# Mutating an antibody Fv against a Clostridium amidase

The target was an N-acetylmuramoyl-L-alanine amidase family protein from Clostridium, or possibly one domain of it.

Target sequence: MKIGIDINDSVISNQIKEKLKDYEYQVVDICLKNIRSIGEEVFRKAILVNASRLDFFLSIKILEKENSIKIYYEENGLSKKISYEILKKLKELQLKDISLENGEDFYLIKNTDVPTILIKINLKALNINKEILGQKIIECIKCIDNIS

Starting antibody Fv: VH: QVQLLESGGKLVKPGGSLRLSCAASGFTDNYPKQIWIRQAPGKGLEWISYIKARGNYKIYADSLMGRFTISRDNAKNSLYLQMNSLRTEDTAVYYCARFYLKYKKRTGEPVRQIHWGQGTLVTVSS VL: DIVMTQSPLSLPVTPGEPASISCRSSQSLLYRDGLTPLEWYLQKPGQSPQLLIYLVSRLSSGVPDRFSGSGSGTDFTLKISRVEAEDAGVYYCMQNLRSPYTFGGGTKVEIK

The two are predicted to dock like this:
Amino acid sequence: MKIGIDINDSVISNQIKEKLKDYEYQVVDICLKNIRSIGEEVFRKAILVNASRLDFFLSIKILEKENSIKIYYEENGLSKKISYEILKKLKELQLKDISLENGEDFYLIKNTDVPTILIKINLKALNINKEILGQKIIECIKCIDNIS
Amino acid sequence: QVQLLESGGKLVKPGGSLRLSCAASGFTDNYPKQIWIRQAPGKGLEWISYIKARGNYKIYADSLMGRFTISRDNAKNSLYLQMNSLRTEDTAVYYCARFYLKYKKRTGEPVRQIHWGQGTLVTVSS
Amino acid sequence: DIVMTQSPLSLPVTPGEPASISCRSSQSLLYRDGLTPLEWYLQKPGQSPQLLIYLVSRLSSGVPDRFSGSGSGTDFTLKISRVEAEDAGVYYCMQNLRSPYTFGGGTKVEIK
């Protein structure tokens, strides 16, 4: 499986890239460093995803805010089925506020050619460390591979 | 050198069926989205349907839902429109298009491009 | 459905003079991640449509810089700074935020 990843935390991103290579996944880093504006970043990410011939694209934004996880998917596409499996896996983090939402009003979901899921993980400073979170994300990716 | 070529447009009676094809040549990669649009004689453009690269996402104009089916065969680089229960108001030139986001080869600048076919005429008349 | 309203319906223009075409959407065209999928197309007589402008203001490949787009929310404008004879045709705005994707009614630009 060839997967695009976009994770805004470098520690977690590097952990995931290393581990997925060990599992023989083809991994493309979609995270962009030359950000002019939010709109330009999103536009360029969509282009990179579409040019990379991916099987799947996963974008994760990790924030130090209220504890919540929101999973955005494309309602009339394959990503809806995948989002339910991700939900089940993320519930193992024992956080209270995890939800699925239709993400078709995100440009990054609507304008990418492959199944795309956006996850916002809003965490305050909690006991859950980045290694635990990174391992859970790796498990989500392995679930995606088993579905496809 | 890239080309899209529609085919299958002809005269059909109301209630009939017709399958339009759009063959692609000279493209090096699959394009992410493919669409059908139509233009009735002397009228404006009307979007009909689009399909994503894997065929896993399809949408239709509300007024056409249930009568028309979009599909693609990536191995043949072809797009299709199956039209059933045709009505006189379906008389139009039908265009296929491929659009994608890419970087220009030499400059690296992002660009959105659309490649159009020349259109195929469907006439629905007694 | 998002209704796209263009004005004027017909626009006769003297070569070398500016032209301006208005497009208004019945609701905001803003994606949650900050992009506005408003496009402008030109259809020359007997030809397929061609993309001029995407994302409100970005020129498509090969489009001369006398064309410009602006606007936000629900109100959008296409401008031609100096009209040339080759600019004759019907101009359409289009939204691709929500299905069904919709075109404006068109503005016929005629060179006088």

The site included a target helix carrying Phe43, Arg44 and Ile47, a stretch from Glu104 to Pro115, and acidic loops around Asp55 and Glu74. Numbering is sequential along each chain, and binder residues are always marked heavy or light. None of these binders was made or tested, so all structures and binding effects are predictions.

Step 1. Arginine went in place of heavy Tyr57, lysine in place of light Leu35 and asparagine in place of light Arg58. The tyrosine had hydrogen-bonded to target Glu104, the leucine had nestled among target Gly39, Val42, Phe43 and Tyr107, and the old arginine had paired with target Glu40. The predicted effect on binding was strongly unfavorable. The variant could not be placed reliably on the target. Burying lysine in a hydrophobic patch was a plausible cause, though not an isolated one.

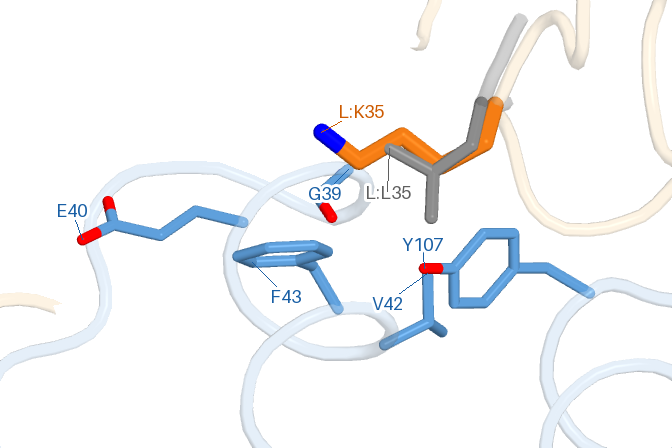
Lysine in place of light Leu35 near target Val42, Phe43 and Tyr107, with the old side chain gray, the new one orange and the target's residues blue. Only one of the repeated predictions is pictured each time, with dashes for its possible hydrogen bonds; a bond that most other predictions lack is treated as absent in the text.

Step 2. The starting design received asparagine in place of heavy Arg54, valine in place of heavy Glu109, tyrosine in place of heavy Pro110 and arginine in place of light Tyr101. The old residues had, respectively, paired with target Asp55, grazed Arg44, rested on the target helix and hydrogen-bonded to target Lys110. Predicted engagement with the target faded. The salt bridge and hydrogen bond disappeared, and the new tyrosine reached only target Ile47. Several losses probably added up.

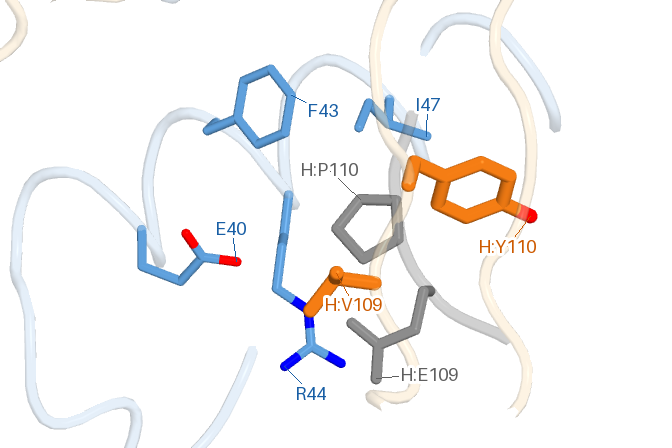
Tyrosine in place of heavy Pro110 and valine in place of heavy Glu109, near target Phe43, Arg44 and Ile47.

Step 3. This step put serine in place of heavy Leu101, phenylalanine in place of heavy Arg112 and asparagine in place of light Asp33. The leucine had touched target Phe43 and Ile47, the arginine had no stable contact, and the aspartate had hydrogen-bonded to the backbone of target Tyr107 and Leu108. The mutations made for a roughly unchanged binder in the prediction and were dropped. Serine kept only target Ile47, and asparagine lost the bond to target Leu108. New contacts elsewhere, including heavy Tyr103 against target Leu48, may have compensated.

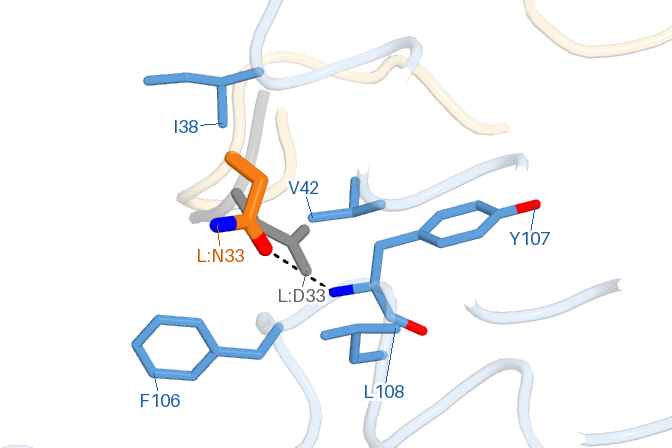
Asparagine in place of light Asp33, near target Val42, Tyr107 and Leu108.

Step 4. Glutamate went in place of heavy Arg54, arginine in place of light Tyr31, isoleucine in place of light Leu55 and tyrosine in place of light Arg58. Heavy Arg54 had paired with target Asp55, light Tyr31 had lain across target Asp105, Phe106, Tyr107 and Lys110, and the other two had touched target Phe43. The target was predicted to find this variant a far looser partner. No dependable pose emerged, but placing an acid near target Asp55 and removing a well-packed aromatic ring were both reasonable suspects.

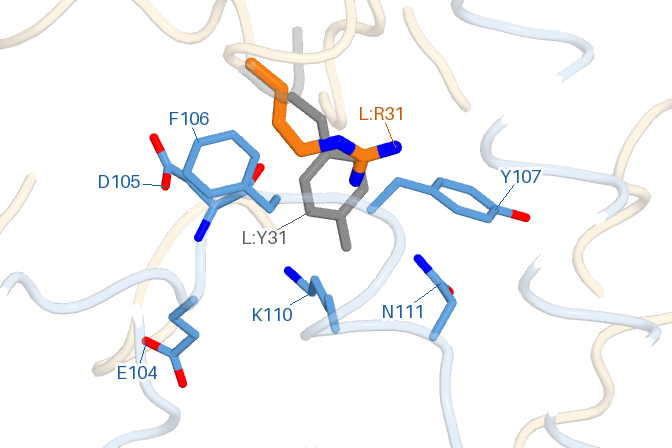
Arginine in place of light Tyr31, near target Asp105, Phe106, Tyr107 and Lys110.

Step 5. Asparagine in place of light Asp33 came alone this time, at the CDR-L1 position that held the backbone of target Tyr107 and Leu108. The computed effect on binding was unfavorable. Again only the bond to target Tyr107 survived, and CDR-H3 lost some packing on the target helix. Aspartate has two acceptor oxygens to asparagine's one, which probably suited this backbone better. The other mutations in step 3 had apparently offset the cost.

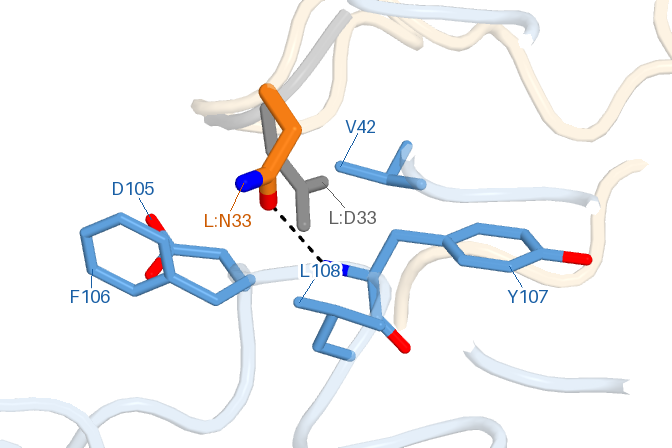
Asparagine in place of light Asp33, with target Val42 and Asp105 through Leu108.

Step 6. Asparagine in place of light Asp33 was combined with serine in place of heavy Asp29, lysine in place of heavy Leu101 and threonine in place of heavy Glu109. Of those heavy residues, only the leucine had substantial contacts, with target Phe43 and Ile47. Modelled engagement fell sharply, and the starting design remained the best design so far. Without a trustworthy pose the cause was uncertain, though a charge beside the hydrophobic helix face may have compounded the loss of light Asp33.

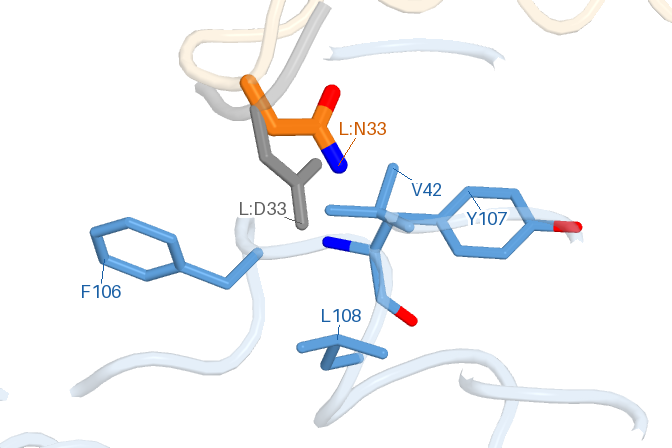
Asparagine in place of light Asp33, beside target Val42, Phe106, Tyr107 and Leu108.

Step 7. Threonine went in place of heavy Gly55, a CDR-H2 residue with no lasting target contact. This made for a far better predicted binder, which became the best design so far. Threonine hydrogen-bonded to target Glu74, formed a backbone bond with target Leu78 and packed against target Val114 and Pro115. Neighboring heavy Arg54 also settled against target Asp113 and Val114. With both a hydroxyl and a methyl group, threonine seemed well matched to this partly polar, partly greasy surface.

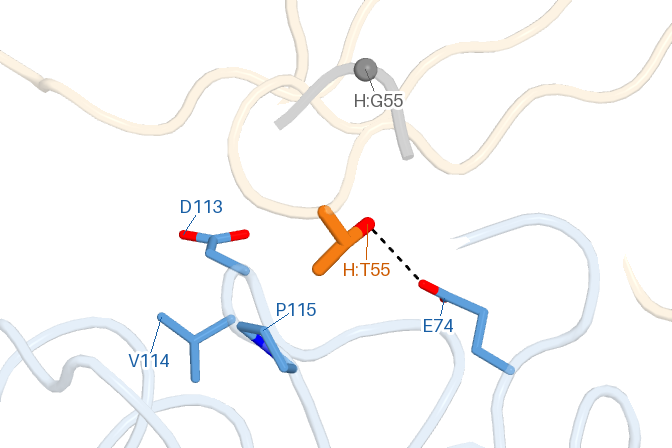
Threonine in place of heavy Gly55 near target Glu74, Val114 and Pro115, with the old binder laid onto the new pose.

Step 8. Serine went in place of heavy Ala53, which had no steady contact in the threonine-bearing design. The target was predicted to find it an essentially unchanged partner, so alanine stayed. Serine made no steady contact either, suggesting that its hydroxyl had nothing within reach.

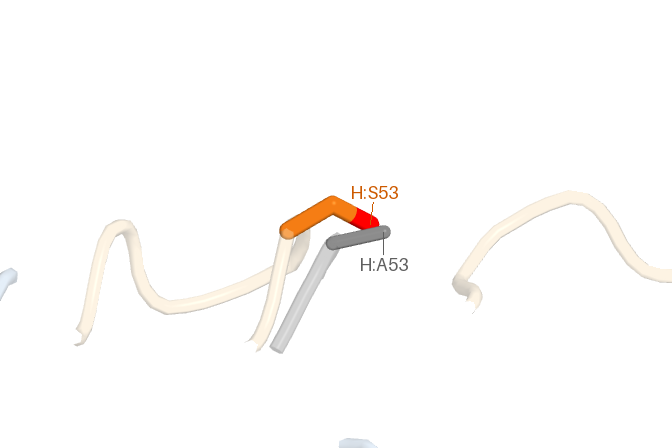
Serine in place of heavy Ala53, with no target residue close enough to be drawn.

Step 9. This step put isoleucine in place of heavy Tyr57, phenylalanine in place of heavy Tyr103, threonine in place of light Asn96 and histidine in place of light Tyr101. Heavy Tyr57 had touched target Glu104 and the Glu74 loop, heavy Tyr103 had touched target Ile47 and Ala51, and both light residues had bonded to target Lys110. The predicted effect was favorable, and all four were carried forward. Isoleucine lay against target Glu74, Asn76 and Gly77, phenylalanine covered target Arg44, Ile47 and Leu48, and both bonds to target Lys110 persisted. Heavy Gly108 gained a backbone bond to target Arg44. A closer fit on the helix may have helped, but no single mutation could be credited.

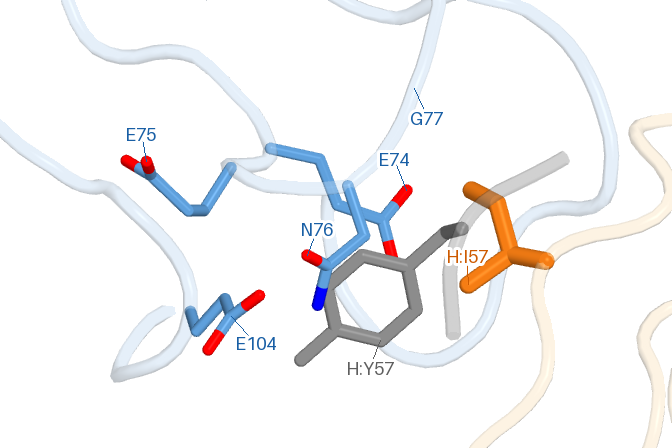
Isoleucine in place of heavy Tyr57, near target Glu74, Asn76, Gly77 and Glu104.

Step 10. Lysine went in place of heavy Pro32, glutamate in place of heavy Lys52 and tryptophan in place of heavy Val111. The proline had touched target Asn50 and the valine had brushed the target helix, while the old lysine had paired with target Glu74 and bonded to the backbone of target Ile109, Lys110 and Thr112. Predicted engagement dropped steeply, and the variant was discarded. The pose shifted, with the new lysine only grazing target Thr112 and the other two holding nothing. Reversing the charge beside target Glu74 was the likeliest contributor.

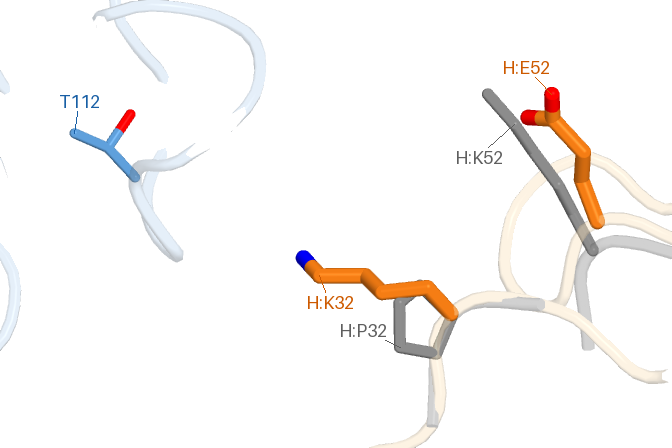
Glutamate in place of heavy Lys52 and lysine in place of heavy Pro32 near target Thr112, with the old binder laid onto the new pose.

Step 11. Glutamine went in place of heavy Asp29, a CDR-H1 residue without a stable target contact. This made for about the same predicted binder and was not kept. Glutamine found no partner either, so the position probably mattered little to the interface.

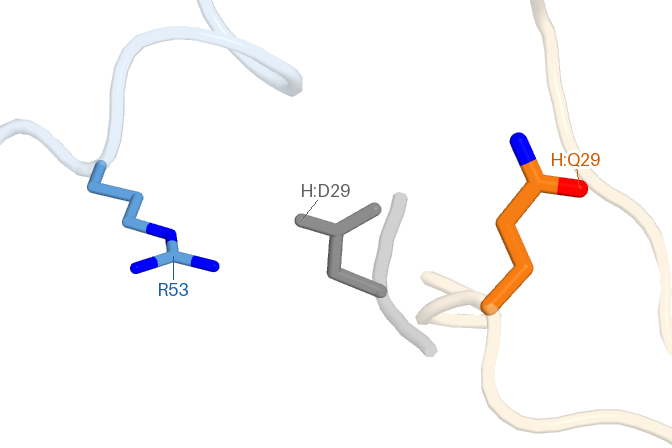
Glutamine in place of heavy Asp29, shown with target Arg53.

Step 12. The mutations were glutamine in place of heavy Lys52, tyrosine in place of heavy Phe103, phenylalanine in place of light Leu97 and threonine in place of light Ser99. The heavy residues had held target Glu74 and the helix, respectively. The leucine's backbone had bonded to target Lys110, which the serine only skimmed. The target was expected to find this a similar partner, and the best design so far stood. Glutamine hydrogen-bonded to target Asp113, tyrosine bonded to the backbone of target Arg44, and heavy Lys33 gained a salt bridge to target Asp113. These gains may have balanced the lost bridge to target Glu74.

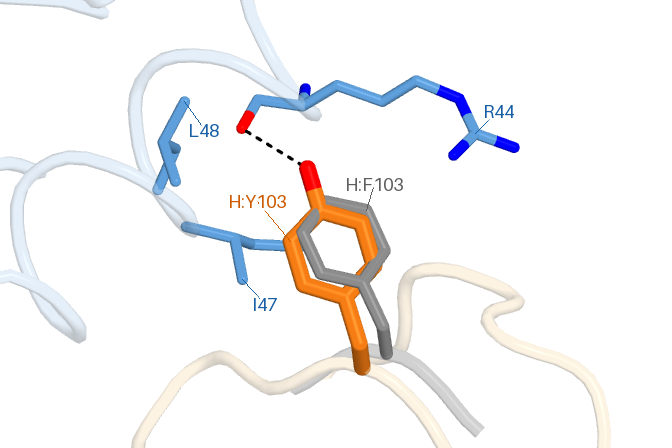
Tyrosine in place of heavy Phe103, near target Arg44, Ile47 and Leu48.

Step 13. Leucine went in place of heavy Pro32, proline in place of heavy Lys105 and phenylalanine in place of light Leu97. Heavy Pro32 had rested on target Asn50, heavy Lys105 had no regular contact, and light Leu97 had its backbone bond to target Lys110. The computed effect on binding was favorable, and all three were kept. The new leucine packed against target Asn111 and Asp113, proline made no steady contact, and phenylalanine only brushed target Glu104 and Asp105. Light Arg98 also gained packing on target Glu104. Added packing may have outweighed several lost hydrogen bonds, though the individual contributions were unresolved.

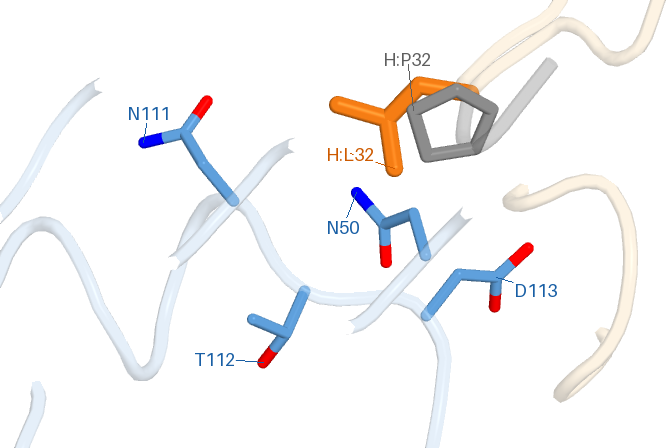
Leucine in place of heavy Pro32, near target Asn50, Asn111 and Asp113.

Step 14. Leucine went in place of heavy Ile59, glutamine in place of heavy Lys102 and serine in place of light Arg58. The isoleucine had touched target Asn76, the lysine had grazed target Ile47, and the arginine had paired with target Glu40 while leaning on Phe43. Predicted engagement remained about steady, and the mutations were left out. Serine lost both contacts, and the other two made only glancing ones. The contacts did not explain why this cost so little.

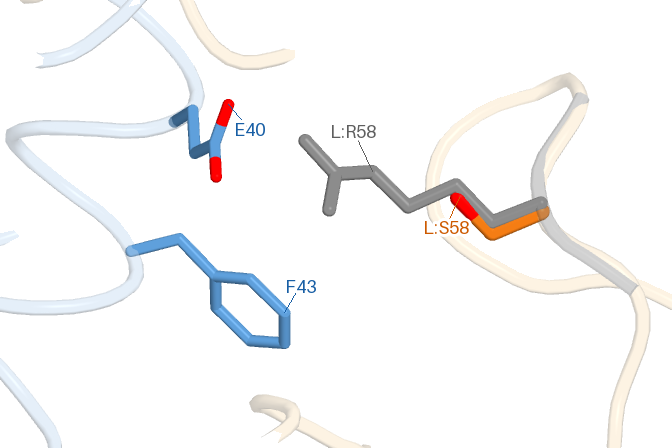
Serine in place of light Arg58, near target Glu40 and Phe43.

The best design overall came from step 13 and was predicted to bind far better than the start, with a confidently modelled interface. It carried heavy Leu32, Thr55, Ile57, Phe103 and Pro105, and light Thr96, Phe97 and His101.

Final sequence: VH: QVQLLESGGKLVKPGGSLRLSCAASGFTDNYLKQIWIRQAPGKGLEWISYIKARTNIKIYADSLMGRFTISRDNAKNSLYLQMNSLRTEDTAVYYCARFYLKFKPRTGEPVRQIHWGQGTLVTVSS VL: DIVMTQSPLSLPVTPGEPASISCRSSQSLLYRDGLTPLEWYLQKPGQSPQLLIYLVSRLSSGVPDRFSGSGSGTDFTLKISRVEAEDAGVYYCMQTFRSPHTFGGGTKVEIK

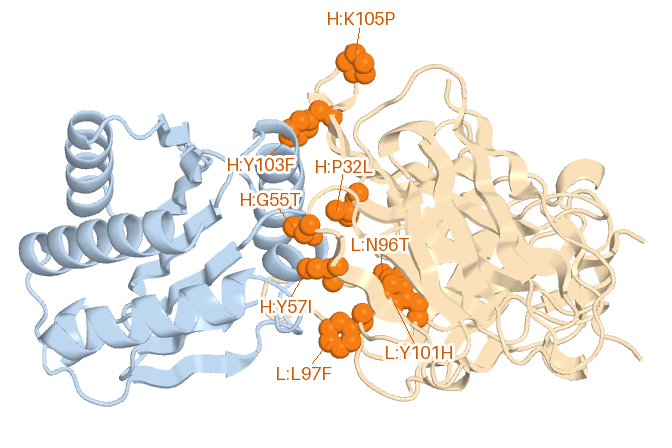
The whole final complex, with the target pale blue, the binder pale orange and side chains that differ from the start as orange spheres.

For this target, the predictions most clearly favored threonine over glycine at heavy 55, which in the final model hydrogen-bonded to target Asp113 and packed against Val114. They also favored aspartate at light 33, facing the backbone of target Tyr107 and Leu108. The preferred designs covered the helix around target Phe43 and Ile47 with hydrophobic side chains, including light Leu35 and heavy Leu101, Phe103 and Pro110, and laid light Tyr31 across target Phe106 and Tyr107. They met target Glu74, Asp55 and Glu101 with the positive charges of heavy Lys52, heavy Arg54 and light Arg32, although a variant with neutral glutamine at heavy 52 was tolerated.

The predictions argued against lysine at light 35 or heavy 101, arginine at light 31, and glutamate at heavy 52 or 54. Each appeared only alongside other mutations, so these warnings remain inferences. Together they favored keeping new charges off the hydrophobic patches and acids away from the target's acidic loops.